# Reading a minibinder's interface with a DJ-1/PfpI protein

The binder covers an exposed strand, the neighboring loops and part of the last helix of its target, a bacterial DJ-1/PfpI domain-containing protein. This surface offers backbone groups for strand pairing, hydrophobic patches and scattered charges. The 90-residue binder pairs its second strand with the target's strand and rests its helix against the target's helix.

Target sequence: MNVKLSDGTYLVDGKNVSTFTNEEEAAVGLTDVVPFLPQTALEEHGAKHSGVANLQAHVVVDGRLVTGQNPASAAGVAEAIVEVLGA

Starting binder sequence: EPEPEYFARFIFPVKGQKFDTNLDPVTAFKPLEVKDKNGNPVVVTNLFVKEGNSVTVDSYRMPSREIADEVRKEAERFINEILRKLREEQ

Folding the sequences together gives this model.
């Protein structure tokens, strides 16, 4: 989320992404524990976040950027990475 | 300046693996779930960047250093699973 390209823009700027949602953080009771909320951070850096129901698998691929909403998405992220690397 | 307490960077060499191609970098952003010493689930946000012969994993939002070793192990498991799948696809 904090990765910058050589032109100074964030890697995620303008990209379709998914990460642990603010709703999921609240559901697991970590909103006040963590130093930042990943969804908010990505959106502040220009990302276009999409999400599904809490703790349901959701994977977003945008070119060579692969993101998953939650740990349940692990298999889907792995498959998407394999497909990106095979292309 | 030192990295924040809730941040860790792990580097995994992947030379000689399927990733050892000259393709453009692949970036993955994925939460991992680990257990703390009390068995409570903790979700840590991780950025995986494959570039050349290594995968760099930046882990965010760790509540303590005790979690860092578990996060590193889970990240390594995930990378090895991807590498295993790539070898099987050949």
């Amino acid at each position: 989320m904090n990765v910058k390209l050589s032109d100074g823009t964030y890697l995620v700027d303008g990209k379709n992404v998914s990460t642990f949602t603010n709703e999921e953080e609240a559901a697991v009771g970590l909103t006040d524990v963590v130093p930042f909320l990943p969804q908010t951070a990505l959106e502040e850096h220009g990302a276009k976040h999409s999400g599904v129901a809490n703790l349901q698998a959701h994977v977003v691929v945008d070119g060579r950027l692969v993101t998953g909403q939650n740990p349940a998405s692990a298999a889907g992220v792995a498959e998407a990475i394999v497909e990106v690397l095979g292309a | 300046e030192p990295e924040p307490e809730y941040f860790a960077r792990f580097i995994f060499p992947v030379k000689g693996q399927k990733f050892d191609t000259n393709l453009d970098p692949v970036t993955a952003f994925k939460p991992l779930e680990v257990k703390d010493k009390n068995g409570n689930p903790v979700v840590v946000t991780n950025l995986f960047v494959k570039e050349g012969n290594s995968v760099t994993v930046d882990s965010y939002r760790m509540p303590s250093r005790e979690i860092a070793d578990e996060v590193r192990k889970e990240a390594e498991r995930f990378i090895n699973e991807i590498l295993r799948k790539l070898r099987e696809e050949q």

Every structure and binding effect here is computed, not measured.

1. Should we worry that Pro31Asn might wreck binding? Prediction: No, it seems to leave binding alone. In the binder's second strand, proline rests against target Gln69, Asn70 and Pro71. Asparagine keeps the latter two contacts and hydrogen-bonds to the Gln69 backbone, apparently an even trade. The starting design stays.

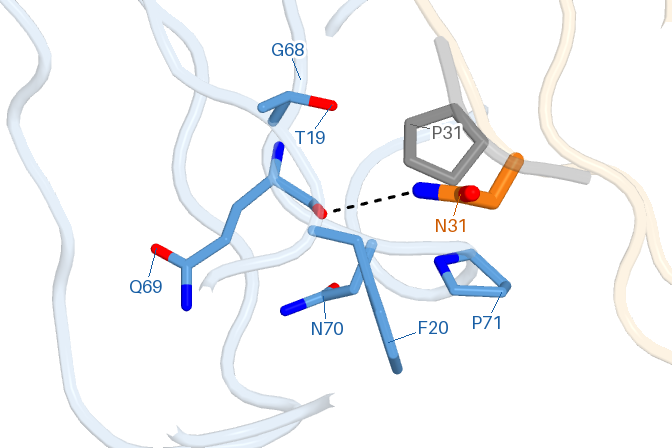
Pro31Asn near target Gln69, Asn70 and Pro71, with the old side chain gray, the new one orange and target residues blue. Only one of the repeated predictions is pictured each time, with dashes for its possible hydrogen bonds; only those that persist from model to model count as bonds in the text.

2. Does Tyr6Arg/Asp24Ser/Phe78Leu undermine what the starting design does well? Prediction: Yes, modelled binding weakens, and the mutant is dropped. Originally, binder Tyr6 touches target Pro35, loop residue 24 makes a backbone hydrogen bond to target Arg64, and helical Phe78 covers target Val77, Ala78 and Ile81. Losing aromatic packing may hurt, but the mutant cannot be placed reliably, so the cause is uncertain.

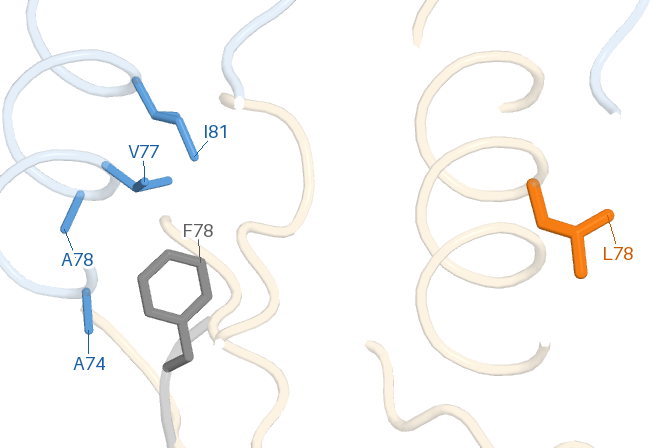
Phe78Leu laid onto the earlier pose, near target Val77, Ala78 and Ile81.

3. What impact does Lys50Phe have on binding strength? Prediction: Computed strength increases greatly. Lysine, in the third strand, has no lasting target contact, whereas phenylalanine reaches Ile81 and Leu85 on the target helix. Burying these hydrophobic side chains under a ring probably explains the gain. Lys50Phe is carried forward.

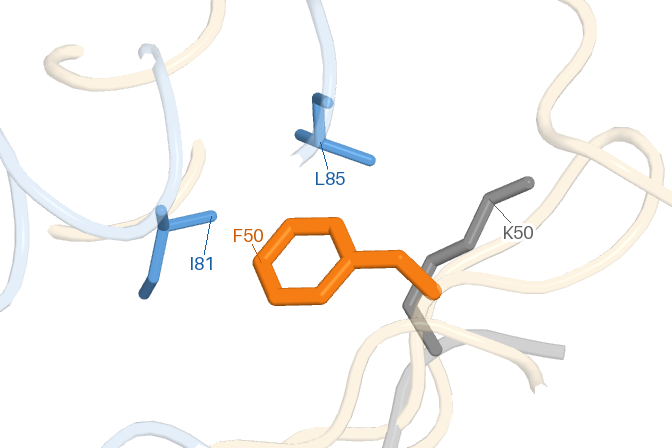
Lys50Phe beside target Ile81 and Leu85.

4. Which way does affinity move with Asn40Ser? Prediction: It is expected to stay put. Neither polar side chain engages the target consistently from this third-strand position, which may be why the choice matters little. Asparagine stays.

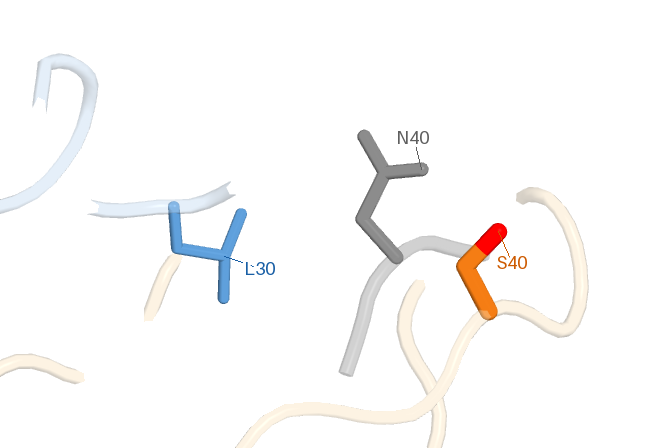
Asn40Ser with target Leu30.

5. Does Val26Gln compromise recognition of the target? Prediction: Yes, modelled recognition suffers. Valine, in the second strand, sits against target Val84 and Leu85. Glutamine touches both and also target Arg64, but its polar amide probably suits this hydrophobic patch less well. Valine stays.

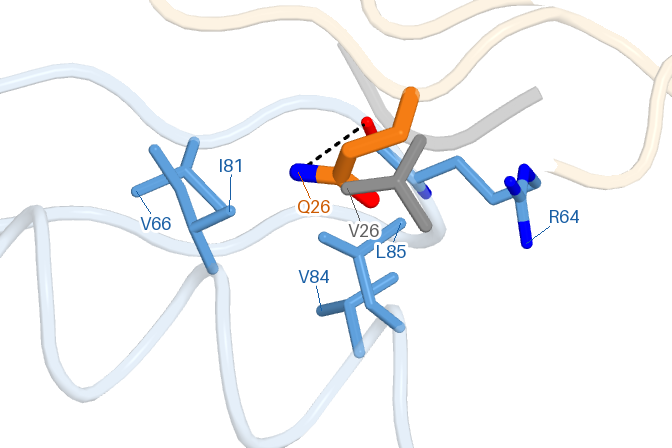
Val26Gln near target Arg64, Val84 and Leu85.

6. How does the Glu1Gly mutant bind compared with the best design so far? Prediction: It is expected to bind more tightly, and the mutation is kept. The terminal glutamate has no stable contact, and glycine only grazes target Asp32. Elsewhere, binder Glu3 meets target Val33 and binder Leu47 meets target Val3. Relief of charge repulsion is possible, though the contacts explain little.

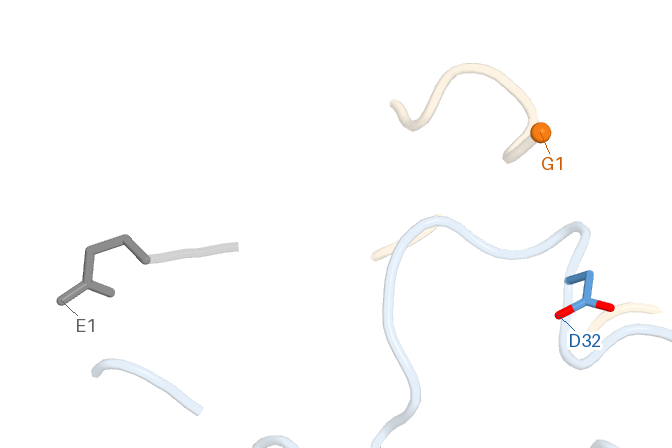
Glu1Gly near target Asp32, with the old binder laid onto the new pose.

7. Is there reason to fear that Asp24Pro/Phe29Ile/Glu89Arg will spoil binding? Prediction: No, it should enhance it. Proline preserves the loop's backbone hydrogen bond to target Arg64 and adds packing there. Isoleucine gives up target Met1, Val12 and Leu65, but retains Leu42, Thr67 and the strand pairing with Val66 and Gly68. On the binder helix, glutamate only brushes target Val82, while arginine lies against it and forms a salt bridge with target Glu83. No single mutation can be credited, and all three are carried forward.

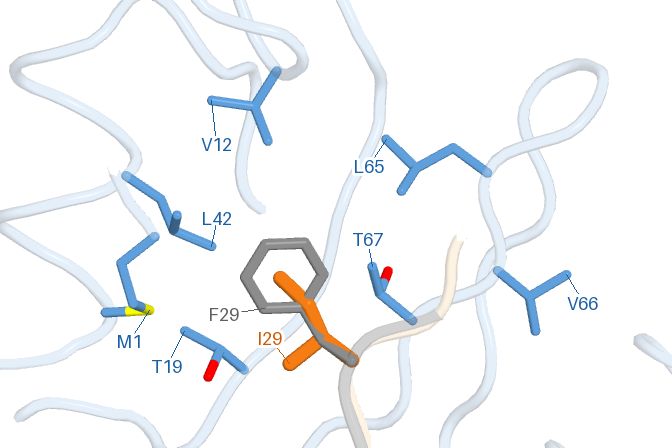
Phe29Ile among target Met1, Val12, Leu42 and Thr67.

8. Does Pro24Glu/Ile29Leu/Pro31Trp undermine the best design so far? Prediction: Yes, computed binding falls sharply, and the mutant is dropped. Glutamate keeps the backbone bond to target Arg64 without proline's packing, and leucine loses target Leu42. Tryptophan reaches target Phe20 and Pro38, but binder Val43 loses target Phe20 and binder Glu33 loses target Pro71. The large ring may displace its neighbors, though its effect is not isolated.

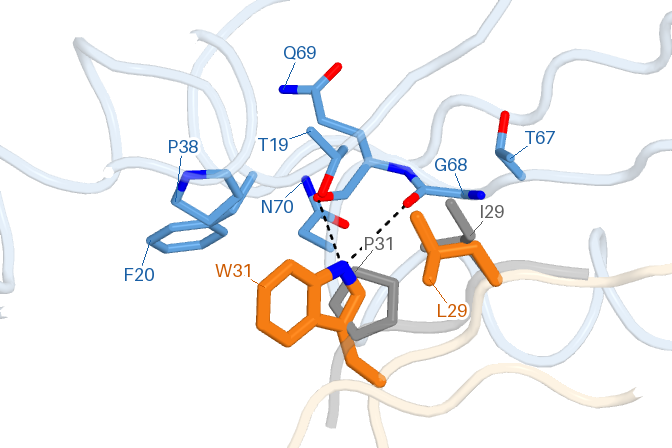
Pro31Trp and Ile29Leu near target Phe20, Pro38 and Thr67.

9. What does Leu23Tyr/Ala28Tyr/Tyr60Trp do to binding strength? Prediction: Modelled strength drops steeply, so none is kept. Binder position 23 loosens its contact with target Arg64, while position 60 stays on target Met1. In the paired strand, alanine fits against target Val66 and Ile81; tyrosine meets Thr67 instead, and binder Ile29 loses its backbone bond to target Gly68. This suggests crowding that pries the strands apart, though all three mutations may contribute.

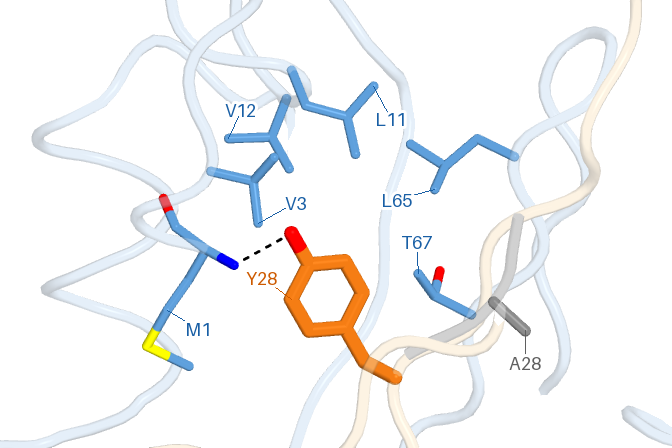
Ala28Tyr near target Leu65 and Thr67, with the old binder laid onto the new pose.

10. In which direction does Leu86Met move affinity? Prediction: Computed affinity holds about level. Both hydrophobic side chains reach from the binder helix to target Leu85, so they seem to do the same job. Leucine stays.

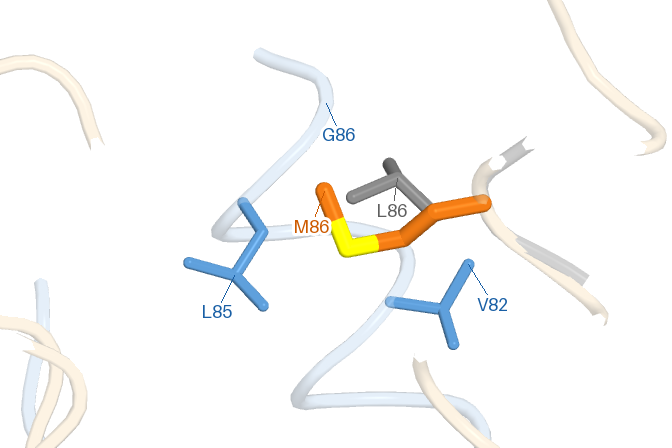
Leu86Met beside target Val82, Leu85 and Gly86.

11. Does Lys30Met impair recognition? Prediction: No, recognition should be unaffected. From the paired strand, lysine touches target Ala74, and methionine adds Pro71, Ser73 and Val77. However, binder Thr27 loses target Leu65, and binder Pro31 loses target Gly68 and Pro71. Gains and losses may cancel, and lysine stays.

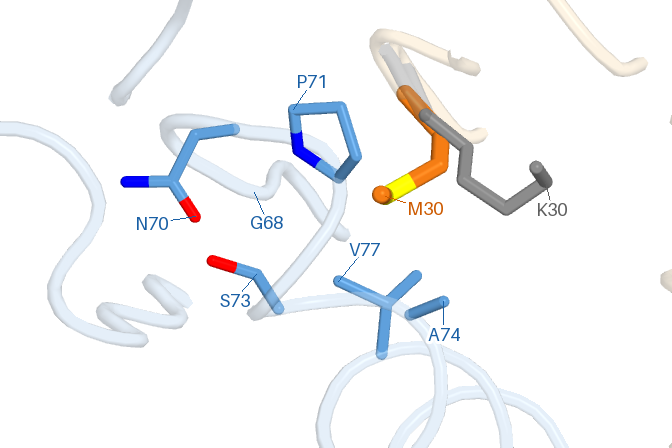
Lys30Met near target Pro71, Ser73, Ala74 and Val77.

12. How does Pro31Ala/Thr45Ile/Arg61Val compare with the best design so far? Prediction: It is expected to bind far more weakly and is dropped. Isoleucine firms up threonine's faint contacts with target Met1 and Pro38, but alanine only skims the target loop that proline covers. In the fourth strand, valine loses arginine's salt bridge to target Glu25, its hydrogen bond to the Phe36 backbone and its packing on Phe36 and Pro38. The binder shifts, plausibly because two anchors weaken together.

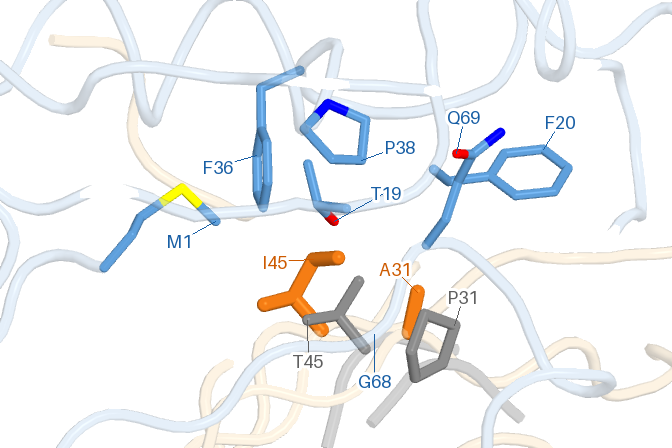
Pro31Ala and Thr45Ile near target Met1, Phe20, Pro38 and Gln69.

13. Should we worry about binding with Leu23Glu/Ile82Leu/Lys85Arg? Prediction: No, modelled binding hardly changes. Loop position 23 trades target Arg64 for contact with Leu5 and hydrogen bonds to Ser6. On the binder helix, leucine covers target Ala78, Ile81 and Val82 as isoleucine does, and arginine preserves lysine's salt bridge to target Glu79 while losing Val82. Similar helix chemistry may explain the tie. None is kept.

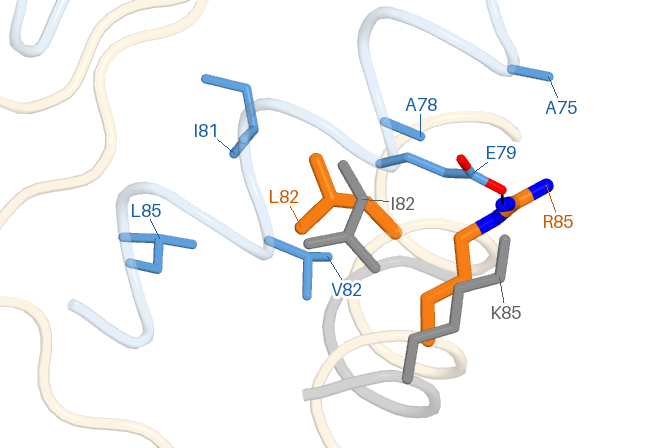
Ile82Leu and Lys85Arg near target Ala78, Glu79, Ile81 and Val82.

14. Does Glu33Leu undercut the best design so far? Prediction: No, it should keep pace. Either side chain touches target Pro71 from the second strand, suggesting that this contact does not depend on charge. Glutamate stays.

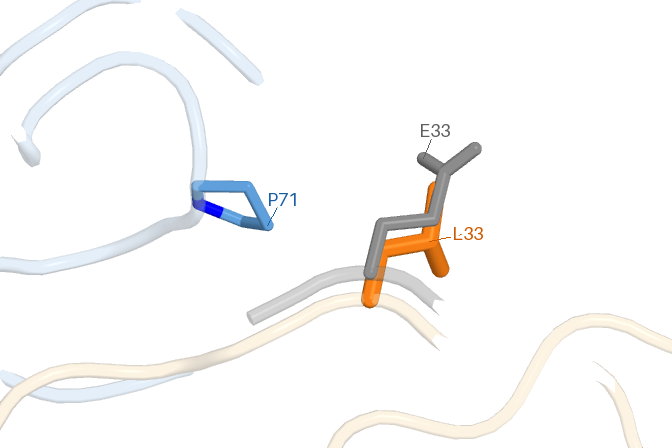
Glu33Leu beside target Pro71.

15. How does Leu86Ser affect binding strength? Prediction: Computed strength is essentially unaffected. Leucine rests on target Leu85, whereas small, polar serine scarcely reaches it or Val82. With methionine also tolerated, this helix position looks peripheral. Leucine stays.

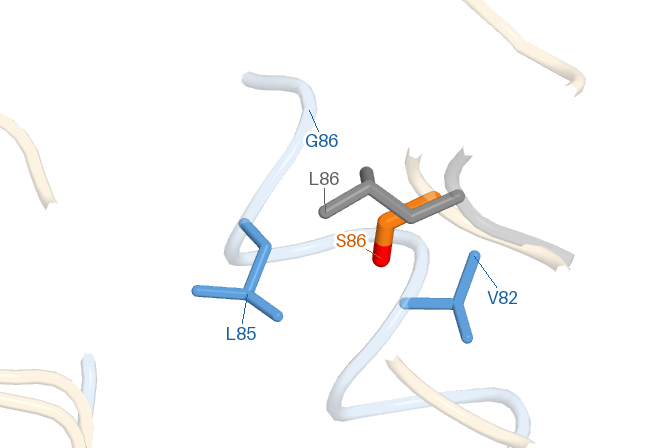
Leu86Ser beside target Val82, Leu85 and Gly86.

16. Where does affinity go with Ile29Leu alone? Prediction: It is expected to stay where it is. Both isomers contact target Leu42 and Thr67 and maintain backbone pairing with Val66 and Gly68. The loss in mutant 8 therefore probably comes from its other mutations or their combination with this one. Isoleucine stays.

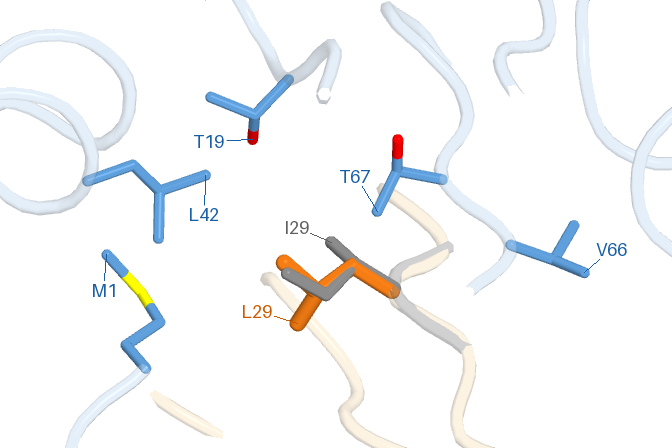
Ile29Leu near target Leu42, Val66 and Thr67.

17. Does Glu3Val/Pro25Tyr/Val43Trp compromise recognition? Prediction: Yes, modelled recognition suffers severely, and the mutant is dropped. Beforehand, binder Glu3 has no persistent contact, loop residue Pro25 grazes target Arg64, and third-strand Val43 rests on target Phe20. Added bulk or an altered loop could be responsible, but without a dependable model of the complex, contacts cannot settle it.

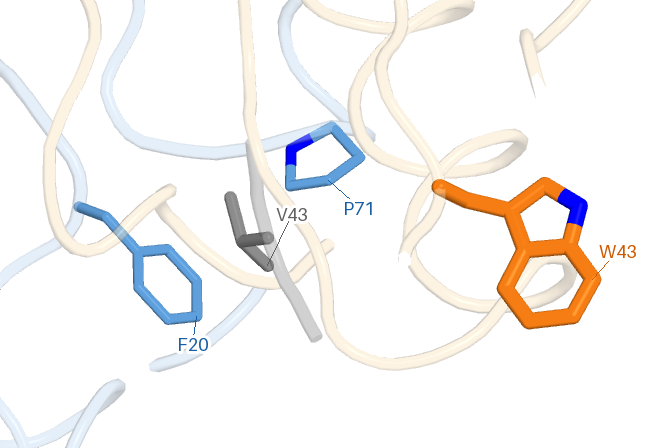
Val43Trp laid onto the earlier pose, near target Phe20 and Pro71.

The best design overall is mutant 7, which carries Glu1Gly/Asp24Pro/Phe29Ile/Lys50Phe/Glu89Arg and is predicted to bind far better than the start.

Final binder sequence: GPEPEYFARFIFPVKGQKFDTNLPPVTAIKPLEVKDKNGNPVVVTNLFVFEGNSVTVDSYRMPSREIADEVRKEAERFINEILRKLRERQ

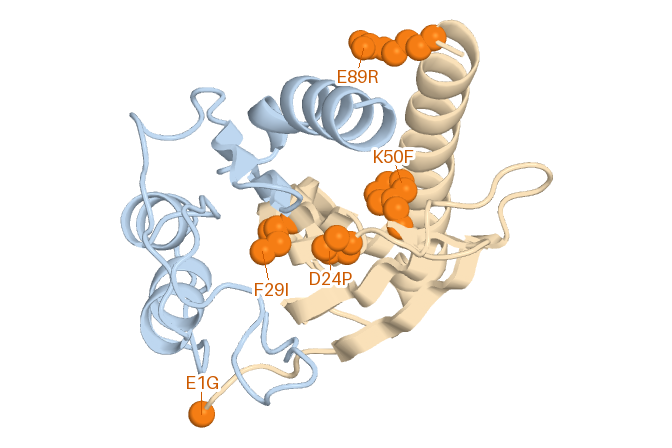
The final complex, with the target pale blue, the binder pale orange and side chains that differ from the start as orange spheres.

The predictions favor a binder whose residues 27 and 29 pair backbone to backbone with target Arg64, Val66 and Gly68, with isoleucine or leucine at 29. They also favor hydrophobic cover for the target helix around Ile81 and Leu85. Binder Phe50 and Val26 have the clearest support, and Ala28, Phe78 and an aliphatic residue at 82 complete the patch. Binder Pro31, for which asparagine substitutes in the starting design, meets the target loop. Around this core, positive side chains at binder positions 61, 85 and 89 meet target Glu25, Glu79 and Glu83, and glycine is preferred to glutamate at position 1.

The predictions disfavor polar glutamine at binder position 26. Less certainly, because these mutations come in groups, they discourage large rings at 28, 31 and 43 and the removal of binder Arg61 or Phe78. The substitutions tried at 30, 33, 40 and 86 make little predicted difference, even when they add contacts.